Tuning a minibinder against RecX

The target is the regulatory protein RecX from Acholeplasmataceae.

Target sequence: MIVKEVRKLKTNYQVEFQNGYKLTIDEDTLVQYRLRPGIEVESVEVLQKAMEKHKLLNKAIKFASYGKSENQVIKYLNEQGMHNTYDAIMTLKKMRIIDDYKMIRGLQNKGYSYLQLEEKLKFYQFEQKDIDYALENYNERIPLYKQFKLALKKYEKETDYKKKQQKIYRYLMSKGFNEDSVMSVMNIS

Starting binder: MRRLDYDEMWRVLDEVERKSKEISSDEEYARYLRELIKKYSNLRRLLYYGASPRTLEILEKYGQ

The two are predicted to dock like this:
Amino acid sequence: MIVKEVRKLKTNYQVEFQNGYKLTIDEDTLVQYRLRPGIEVESVEVLQKAMEKHKLLNKAIKFASYGKSENQVIKYLNEQGMHNTYDAIMTLKKMRIIDDYKMIRGLQNKGYSYLQLEEKLKFYQFEQKDIDYALENYNERIPLYKQFKLALKKYEKETDYKKKQQKIYRYLMSKGFNEDSVMSVMNIS
Amino acid sequence: MRRLDYDEMWRVLDEVERKSKEISSDEEYARYLRELIKKYSNLRRLLYYGASPRTLEILEKYGQ
Repeated sequence: MIVKEVRKLKTNYQVEFQNGYKLTIDEDTLVQYRLRPGIEVESVEVLQKAMEKHKLLNKAIKFASYGKSENQVIKYLNEQGMHNTYDAIMTLKKMRIIDDYKMIRGLQNKGYSYLQLEEKLKFYQFEQKDIDYALENYNERIPLYKQFKLALKKYEKETDYKKKQQKIYRYLMSKGFNEDSVMSVMNIS
Repeated sequence: MRRLDYDEMWRVLDEVERKSKEISSDEEYARYLRELIKKYSNLRRLLYYGASPRTLEILEKYGQ
């Protein structure tokens, strides 16, 4: 089929073929198949399949826009009916919409305890090898010190030293920090 | 930043293809693409679907 004319609609394009057939085409498919007057297309079916693929990809983009791992997006695409997700995932990676290592580094810098970080990494369904690597060299004493300084300010008006220390201890333990580390930072060692 | 219309889109995509062949330096070509993408809100997406393999490789390498 040969393209005769292309008209812009509000969000899409109307492609008219020389045989008089008209099809509404999204911009991505228009560009992918270079739909300009005189271009020959194998069939309308090829374009319709491409548009279905682009619709699924656009849903995945929206799903992942608030921070999703590769495995979360794979699961989403499977649930939407896409069984071979390789090309879609590679597209999202190239567009920088998903980036597991950047996400993991971001989580490592959020000030979590080791236990909180592990919980977050599992929640995002990262590969176990990446979780293990992220935790292997994680030093929770750095974020613990930051949280201790915040707790000192949070309870600065507590005048009873023993009560203040108990409140700070409970606050830090509630964040999941190791007890020996908490005792050390609080100068109780 | 404004959106490319249909006629502008093909002029820009054709120009990008010509520049891809003309500019042999990857770093210089990446700079050209970076500045061009800043002008048009839909150009990065159009390049992903319509551009040559070299252009896609450069966008990926230089974080465009």

Nothing here is measured: every structure and every effect on binding is a model's prediction.

If the binder carried W10F, would it bind more strongly? Prediction: no, binding stays about the same. On the binder's first helix, phenylalanine rests against the target's Arg34 and Arg36 just as tryptophan does, so a smaller ring seems sufficient. The starting design remains the baseline, the best so far.

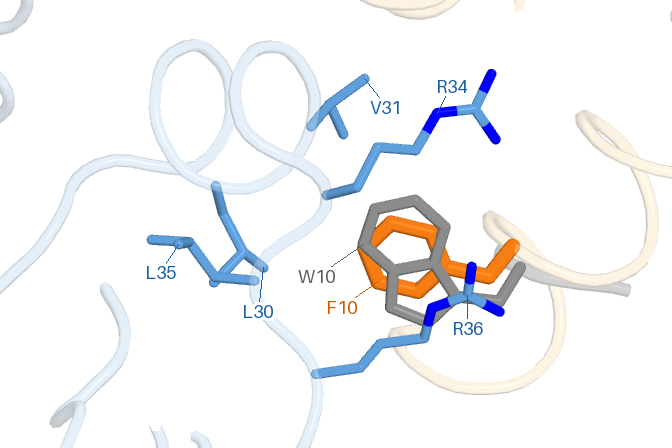
W10F near target Arg34 and Arg36, with the old side chain gray, the new one orange and target residues blue. Throughout, dashed lines are the polar contacts of just the one model drawn; the text counts only contacts that most of the models share.

Is E60A an improvement or a regression? Prediction: neither, it performs on par, and the baseline stands. Position 60, on the binder's fourth helix, keeps its backbone hydrogen bond to target Arg96, a bond that needs no glutamate side chain.

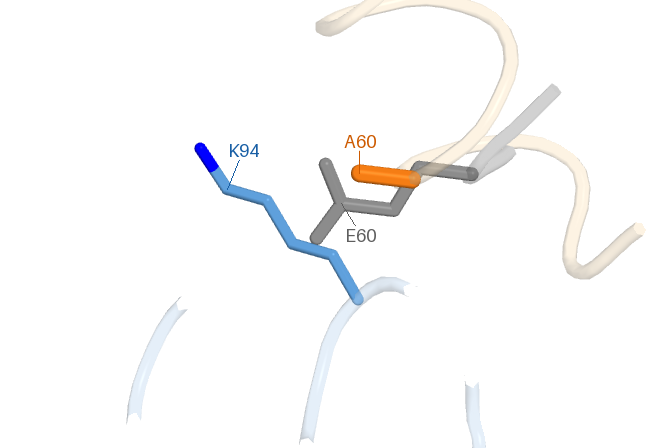
E60A beside target Lys94.

Would R45Q + Y49G strengthen the binder's grip? Prediction: no, it weakens the grip greatly. In the baseline's third helix, Arg45 forms a salt bridge with target Asp28 and hydrogen-bonds to Asn58, while Tyr49 lies against target Asp28 and His54. The new design cannot be placed reliably on the target. Losing the charge, losing the ring or loosening the helix with glycine could each contribute.

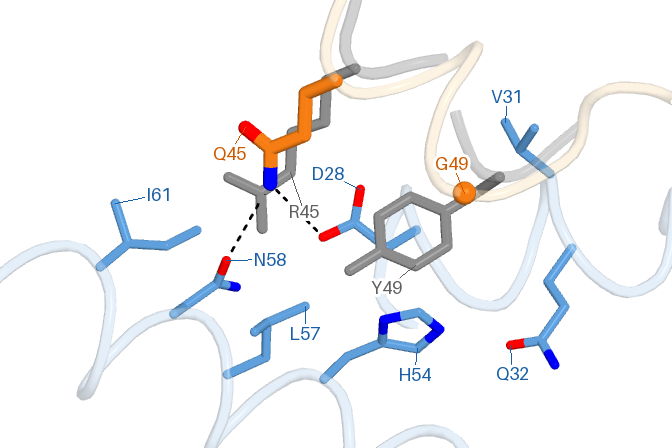
R45Q + Y49G among target Asp28, His54 and Asn58.

Does G50D + G63Y impair binding? Prediction: yes, binding is impaired. On the third helix, Asp50 trades glycine's backbone hydrogen bond to target Arg34 for a salt bridge and packing against Val31 and Arg34. In a binder loop, Gly63 grazes target Arg96, whereas Tyr63 finds no lasting partner. The added contacts don't explain the decline, and neither replacement can be blamed alone.

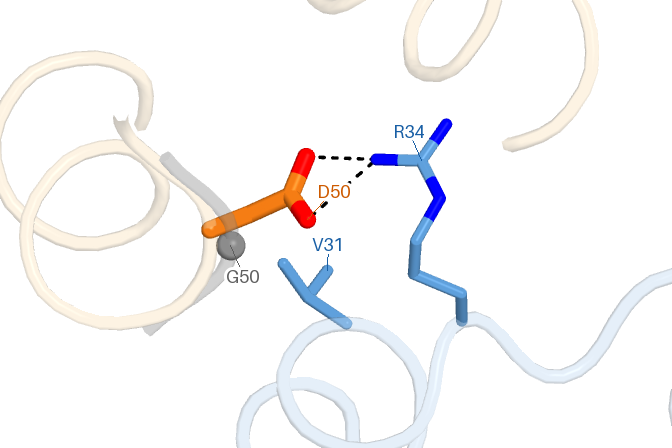
G50D beside target Val31 and Arg34.

With E60H, would binding get stronger? Prediction: no, it stays about the same. Histidine gives up the backbone hydrogen bond to target Arg96 and only brushes Lys94, which suggests that this bond contributes little.

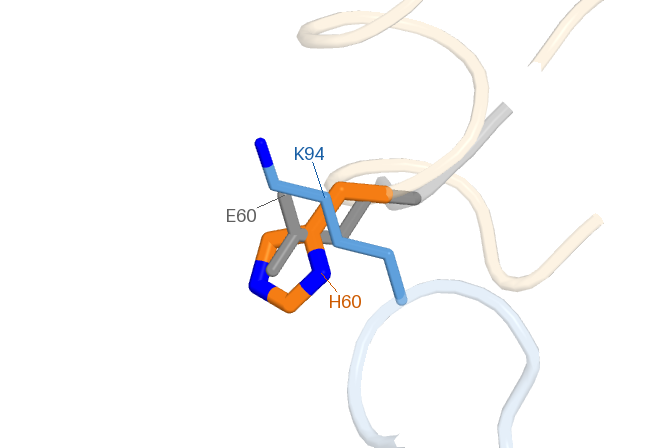
E60H near target Lys94.

Is Y48E a step forward or back from the baseline? Prediction: a step back. Tyr48, on the binder's third helix, leans on target Lys94. Glutamate might be expected to pair with that lysine, but it loses the contact and merely skims Met95. The site seems to value a ring's broad surface over an opposite charge.

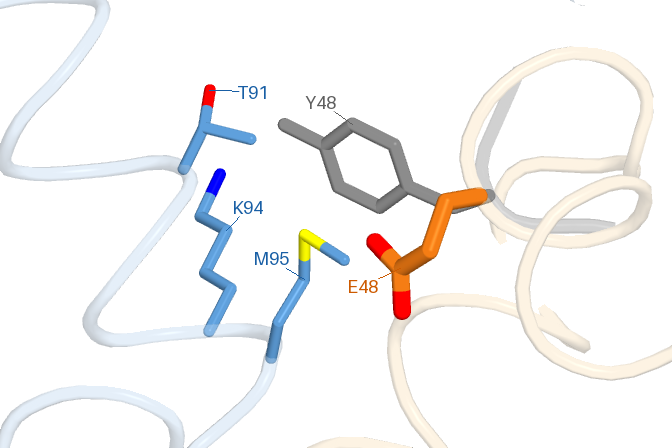
Y48E with target Thr91, Lys94 and Met95.

Would Y6I tighten the binder's hold? Prediction: no, binding stays roughly where it was. On the first helix, isoleucine keeps tyrosine's contacts with target Val6 and Tyr13, but loses Leu30 and a hydrogen bond to the Leu35 backbone. The binder's Trp10 picks up Leu30, perhaps compensating.

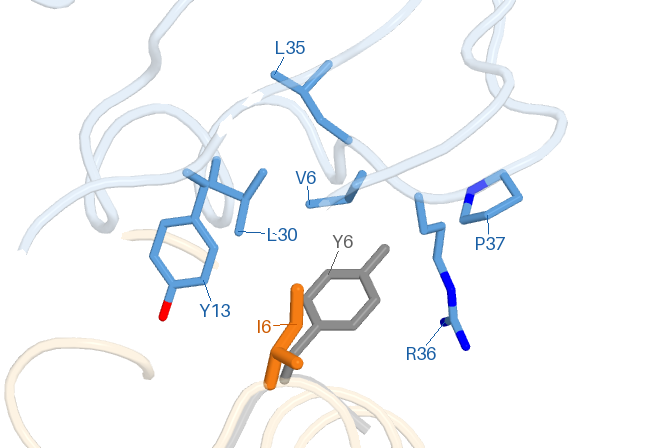
Y6I facing target Val6, Tyr13, Leu30 and Leu35.

Does G50S harm binding? Prediction: no, binding is left intact. Serine preserves the backbone hydrogen bond to target Arg34 and adds contact with Val31. There appears to be room for a small side chain, though no clear reward.

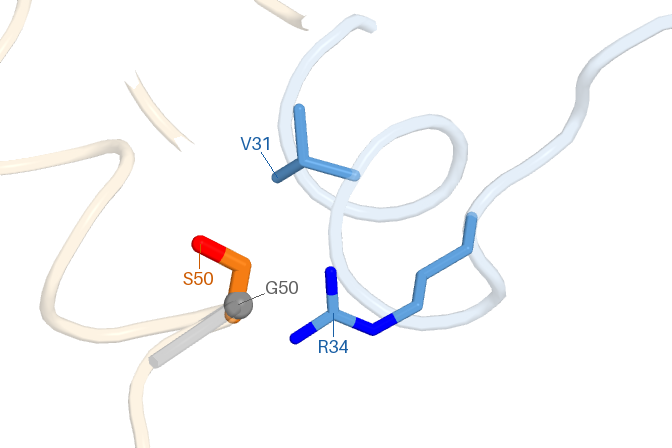
G50S next to target Val31 and Arg34.

If the binder carried R3H + Y49Q, would it bind more tightly? Prediction: no, binding weakens instead. Replacing Arg3, in a binder loop, removes a salt bridge to target Glu27. Gln49 still lies against target Asp28 and His54 and adds a hydrogen bond to His54. The lost bridge or the lost ring may be responsible, but this design cannot separate them.

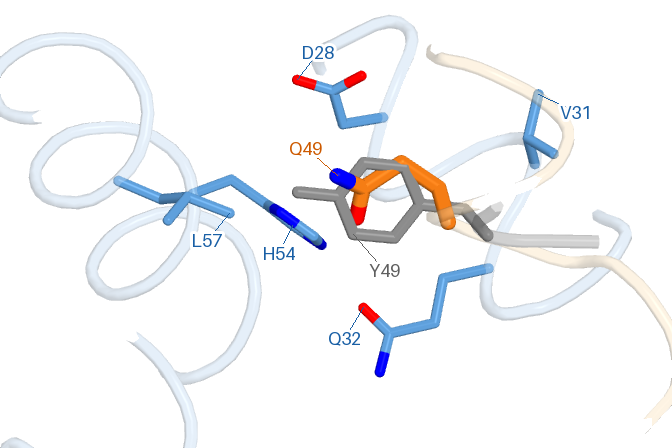
Y49Q near target Asp28 and His54.

For binding, is W10D an improvement or a regression? Prediction: a regression. Aspartate forms salt bridges with target Arg34 and Arg36 but no longer packs against Arg34. The binder's Asp14 switches its bridge from Arg36 to Arg34, and its Gly50 loses the hydrogen bond to Arg34. Arginines offer flat, extended surfaces as well as charge, and covering them with a ring may matter more here.

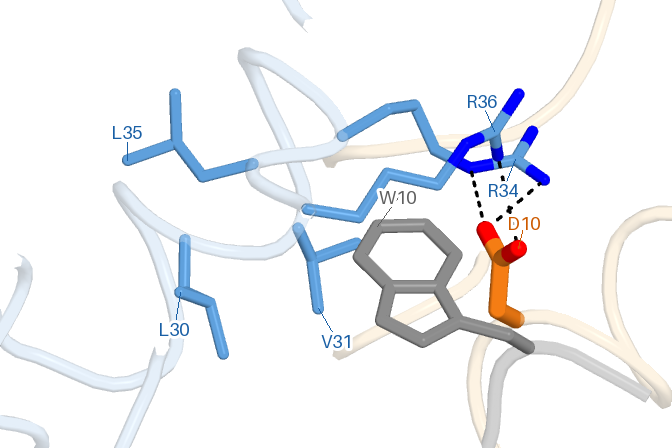
W10D beside target Arg34 and Arg36.

Would Y48F strengthen the grip on RecX? Prediction: yes, it strengthens binding. Without its hydroxyl, the ring keeps target Lys94 and also settles against Thr91 and Met95. Together with the glutamate result, this suggests a patch that prefers nonpolar surface. Y48F becomes the new baseline.

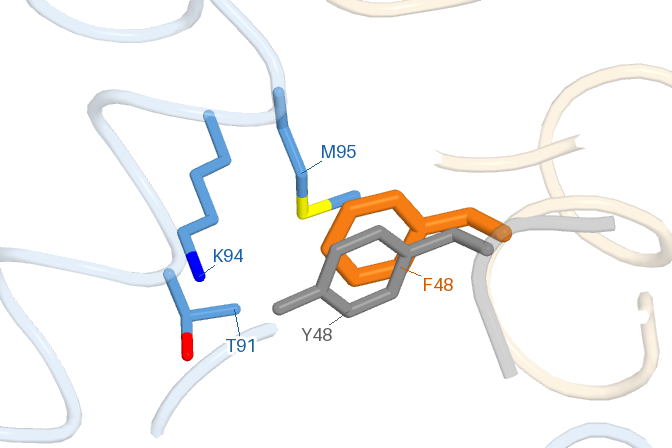
Y48F among target Thr91, Lys94 and Met95.

Does E60A impair binding on this baseline? Prediction: no, it improves binding. Alanine exchanges the backbone hydrogen bond to target Arg96 for packing against Met95. The binder's Phe48 shifts from target Lys94 to Leu57, its Trp10 gains target Leu30 and Val31, and its Arg45 loses the bond to Asn58. Since E60A is neutral alongside Tyr48, its benefit appears to depend on Phe48, perhaps because both now meet Met95. The baseline becomes Y48F + E60A.

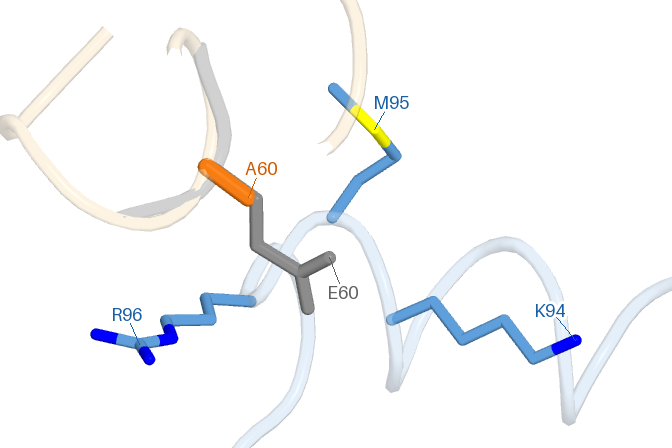
E60A near target Lys94, Met95 and Arg96, with the old binder laid onto the new pose.

With D14Y + Y49T added, would binding get stronger? Prediction: no, it weakens sharply. On the first helix, Tyr14 forfeits aspartate's salt bridge to target Arg36 and makes no stable contact. The baseline's Tyr49 by now reaches target His54, Leu57 and Asn58; the shorter threonine loses these, touching Asp28, Val31 and Gln32. Either loss could matter, as could threonine's poor fit in helices.

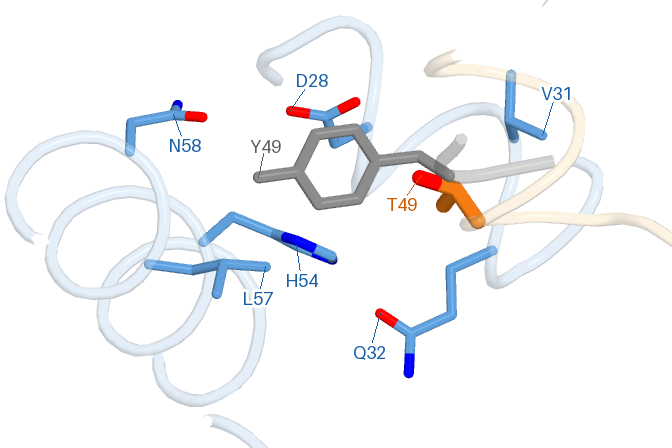
Y49T with target Asp28, Val31, Gln32, His54, Leu57 and Asn58.

Is L59F a gain or a setback for binding? Prediction: a setback. On the fourth helix, Leu59 hardly reaches target Met95, while phenylalanine presses against it. However, the binder's Ala60 loses Met95, and its Tyr49 stops packing against target Asn58. The bulkier ring may win its contact by displacing more useful ones.

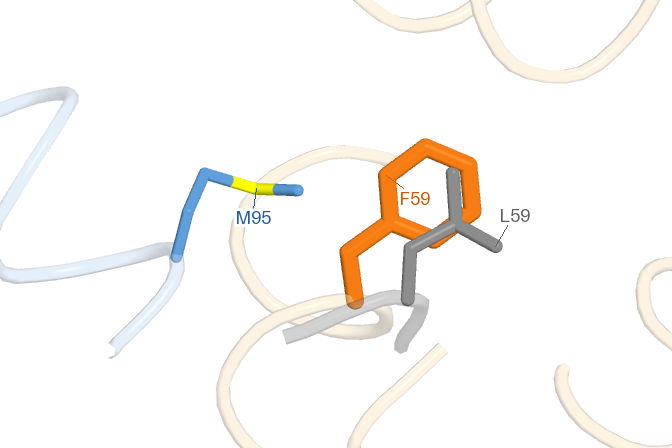
L59F beside target Met95.

Would W10F strengthen the current baseline's grip? Prediction: no, binding stays roughly where it was. Either ring covers target Leu30, Val31, Arg34 and Arg36, and extra contacts from the binder's Met9 and Leu13 bring no clear benefit. Trp10 stays.

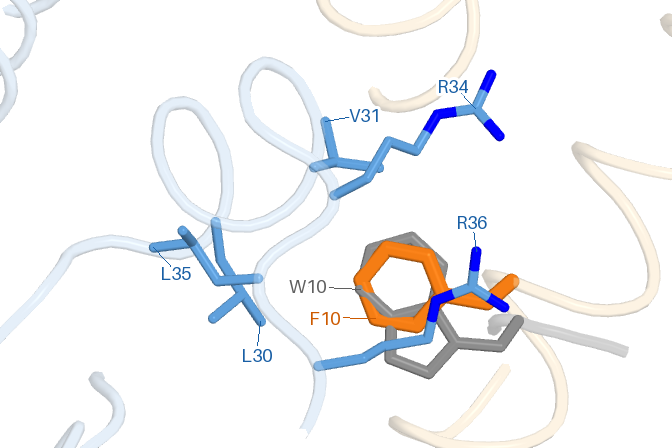
W10F among target Leu30, Val31, Arg34 and Arg36.

Does Y49R + A51G impair binding? Prediction: no, it improves binding. Arg49 retains packing against target Asp28, His54 and Leu57 and the hydrogen bond to Asn58, while adding a salt bridge to Asp28 and a hydrogen bond to His54. Arginine plausibly combines tyrosine's reach with a complementary charge. Binder position 51, in a loop, has no lasting target contact before or after, but glycine could alter the loop's shape, so the credit belongs to the pair. Both replacements are kept.

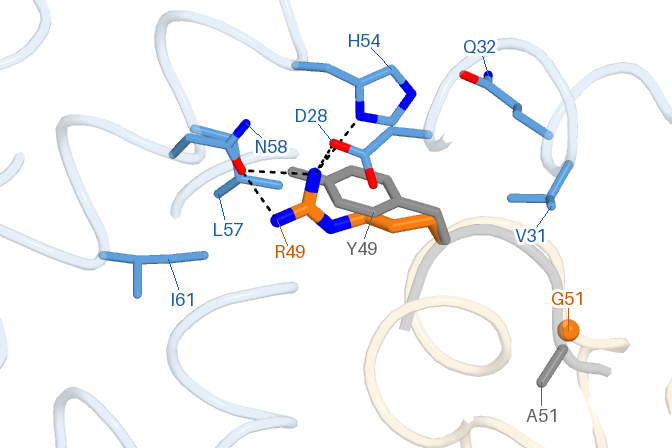
Y49R + A51G with target Asp28, His54, Leu57 and Asn58.

The best design overall carries Y48F + Y49R + A51G + E60A. It is predicted to bind far better than the starting binder, with a confidently modelled interface.

Final binder: MRRLDYDEMWRVLDEVERKSKEISSDEEYARYLRELIKKYSNLRRLLFRGGSPRTLEILAKYGQ

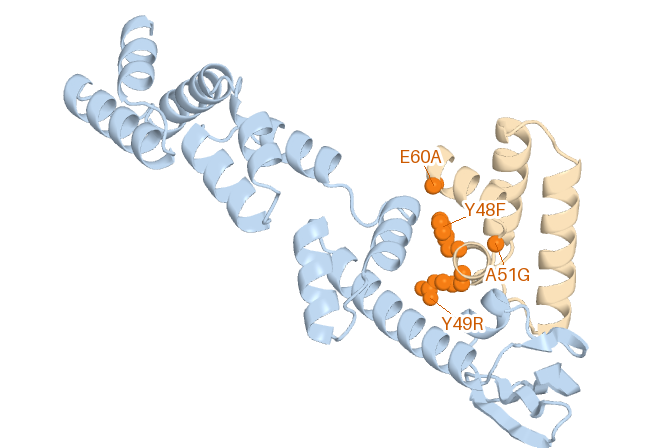
The whole final complex, with the target pale blue, the binder pale orange and side chains that differ from the start as orange spheres.

The predictions favor a binder anchored by its third helix. Position 48 does best with a nonpolar ring against target Lys94 and Met95, supported by a small alanine at 60. Long, positive side chains at 45 and 49, the latter tested only with Gly51, suit the area around target Asp28 and Asn58. The binder's Leu46 covers target Glu27 and Val31, and glycine or serine at 50 preserves the backbone bond to Arg34.

On the first helix, the predictions favor an aromatic ring at 10 over target Arg34 and Arg36, and accept tyrosine or isoleucine at 6. The salt bridges from binder Arg3 to target Glu27 and from binder Asp14 to target Arg36 look worth keeping, though neither residue is replaced alone. The predictions argue against acidic side chains in place of the rings at 10 and 48, a bulky ring at 59 and, on the evidence of paired replacements only, shorter side chains at 49.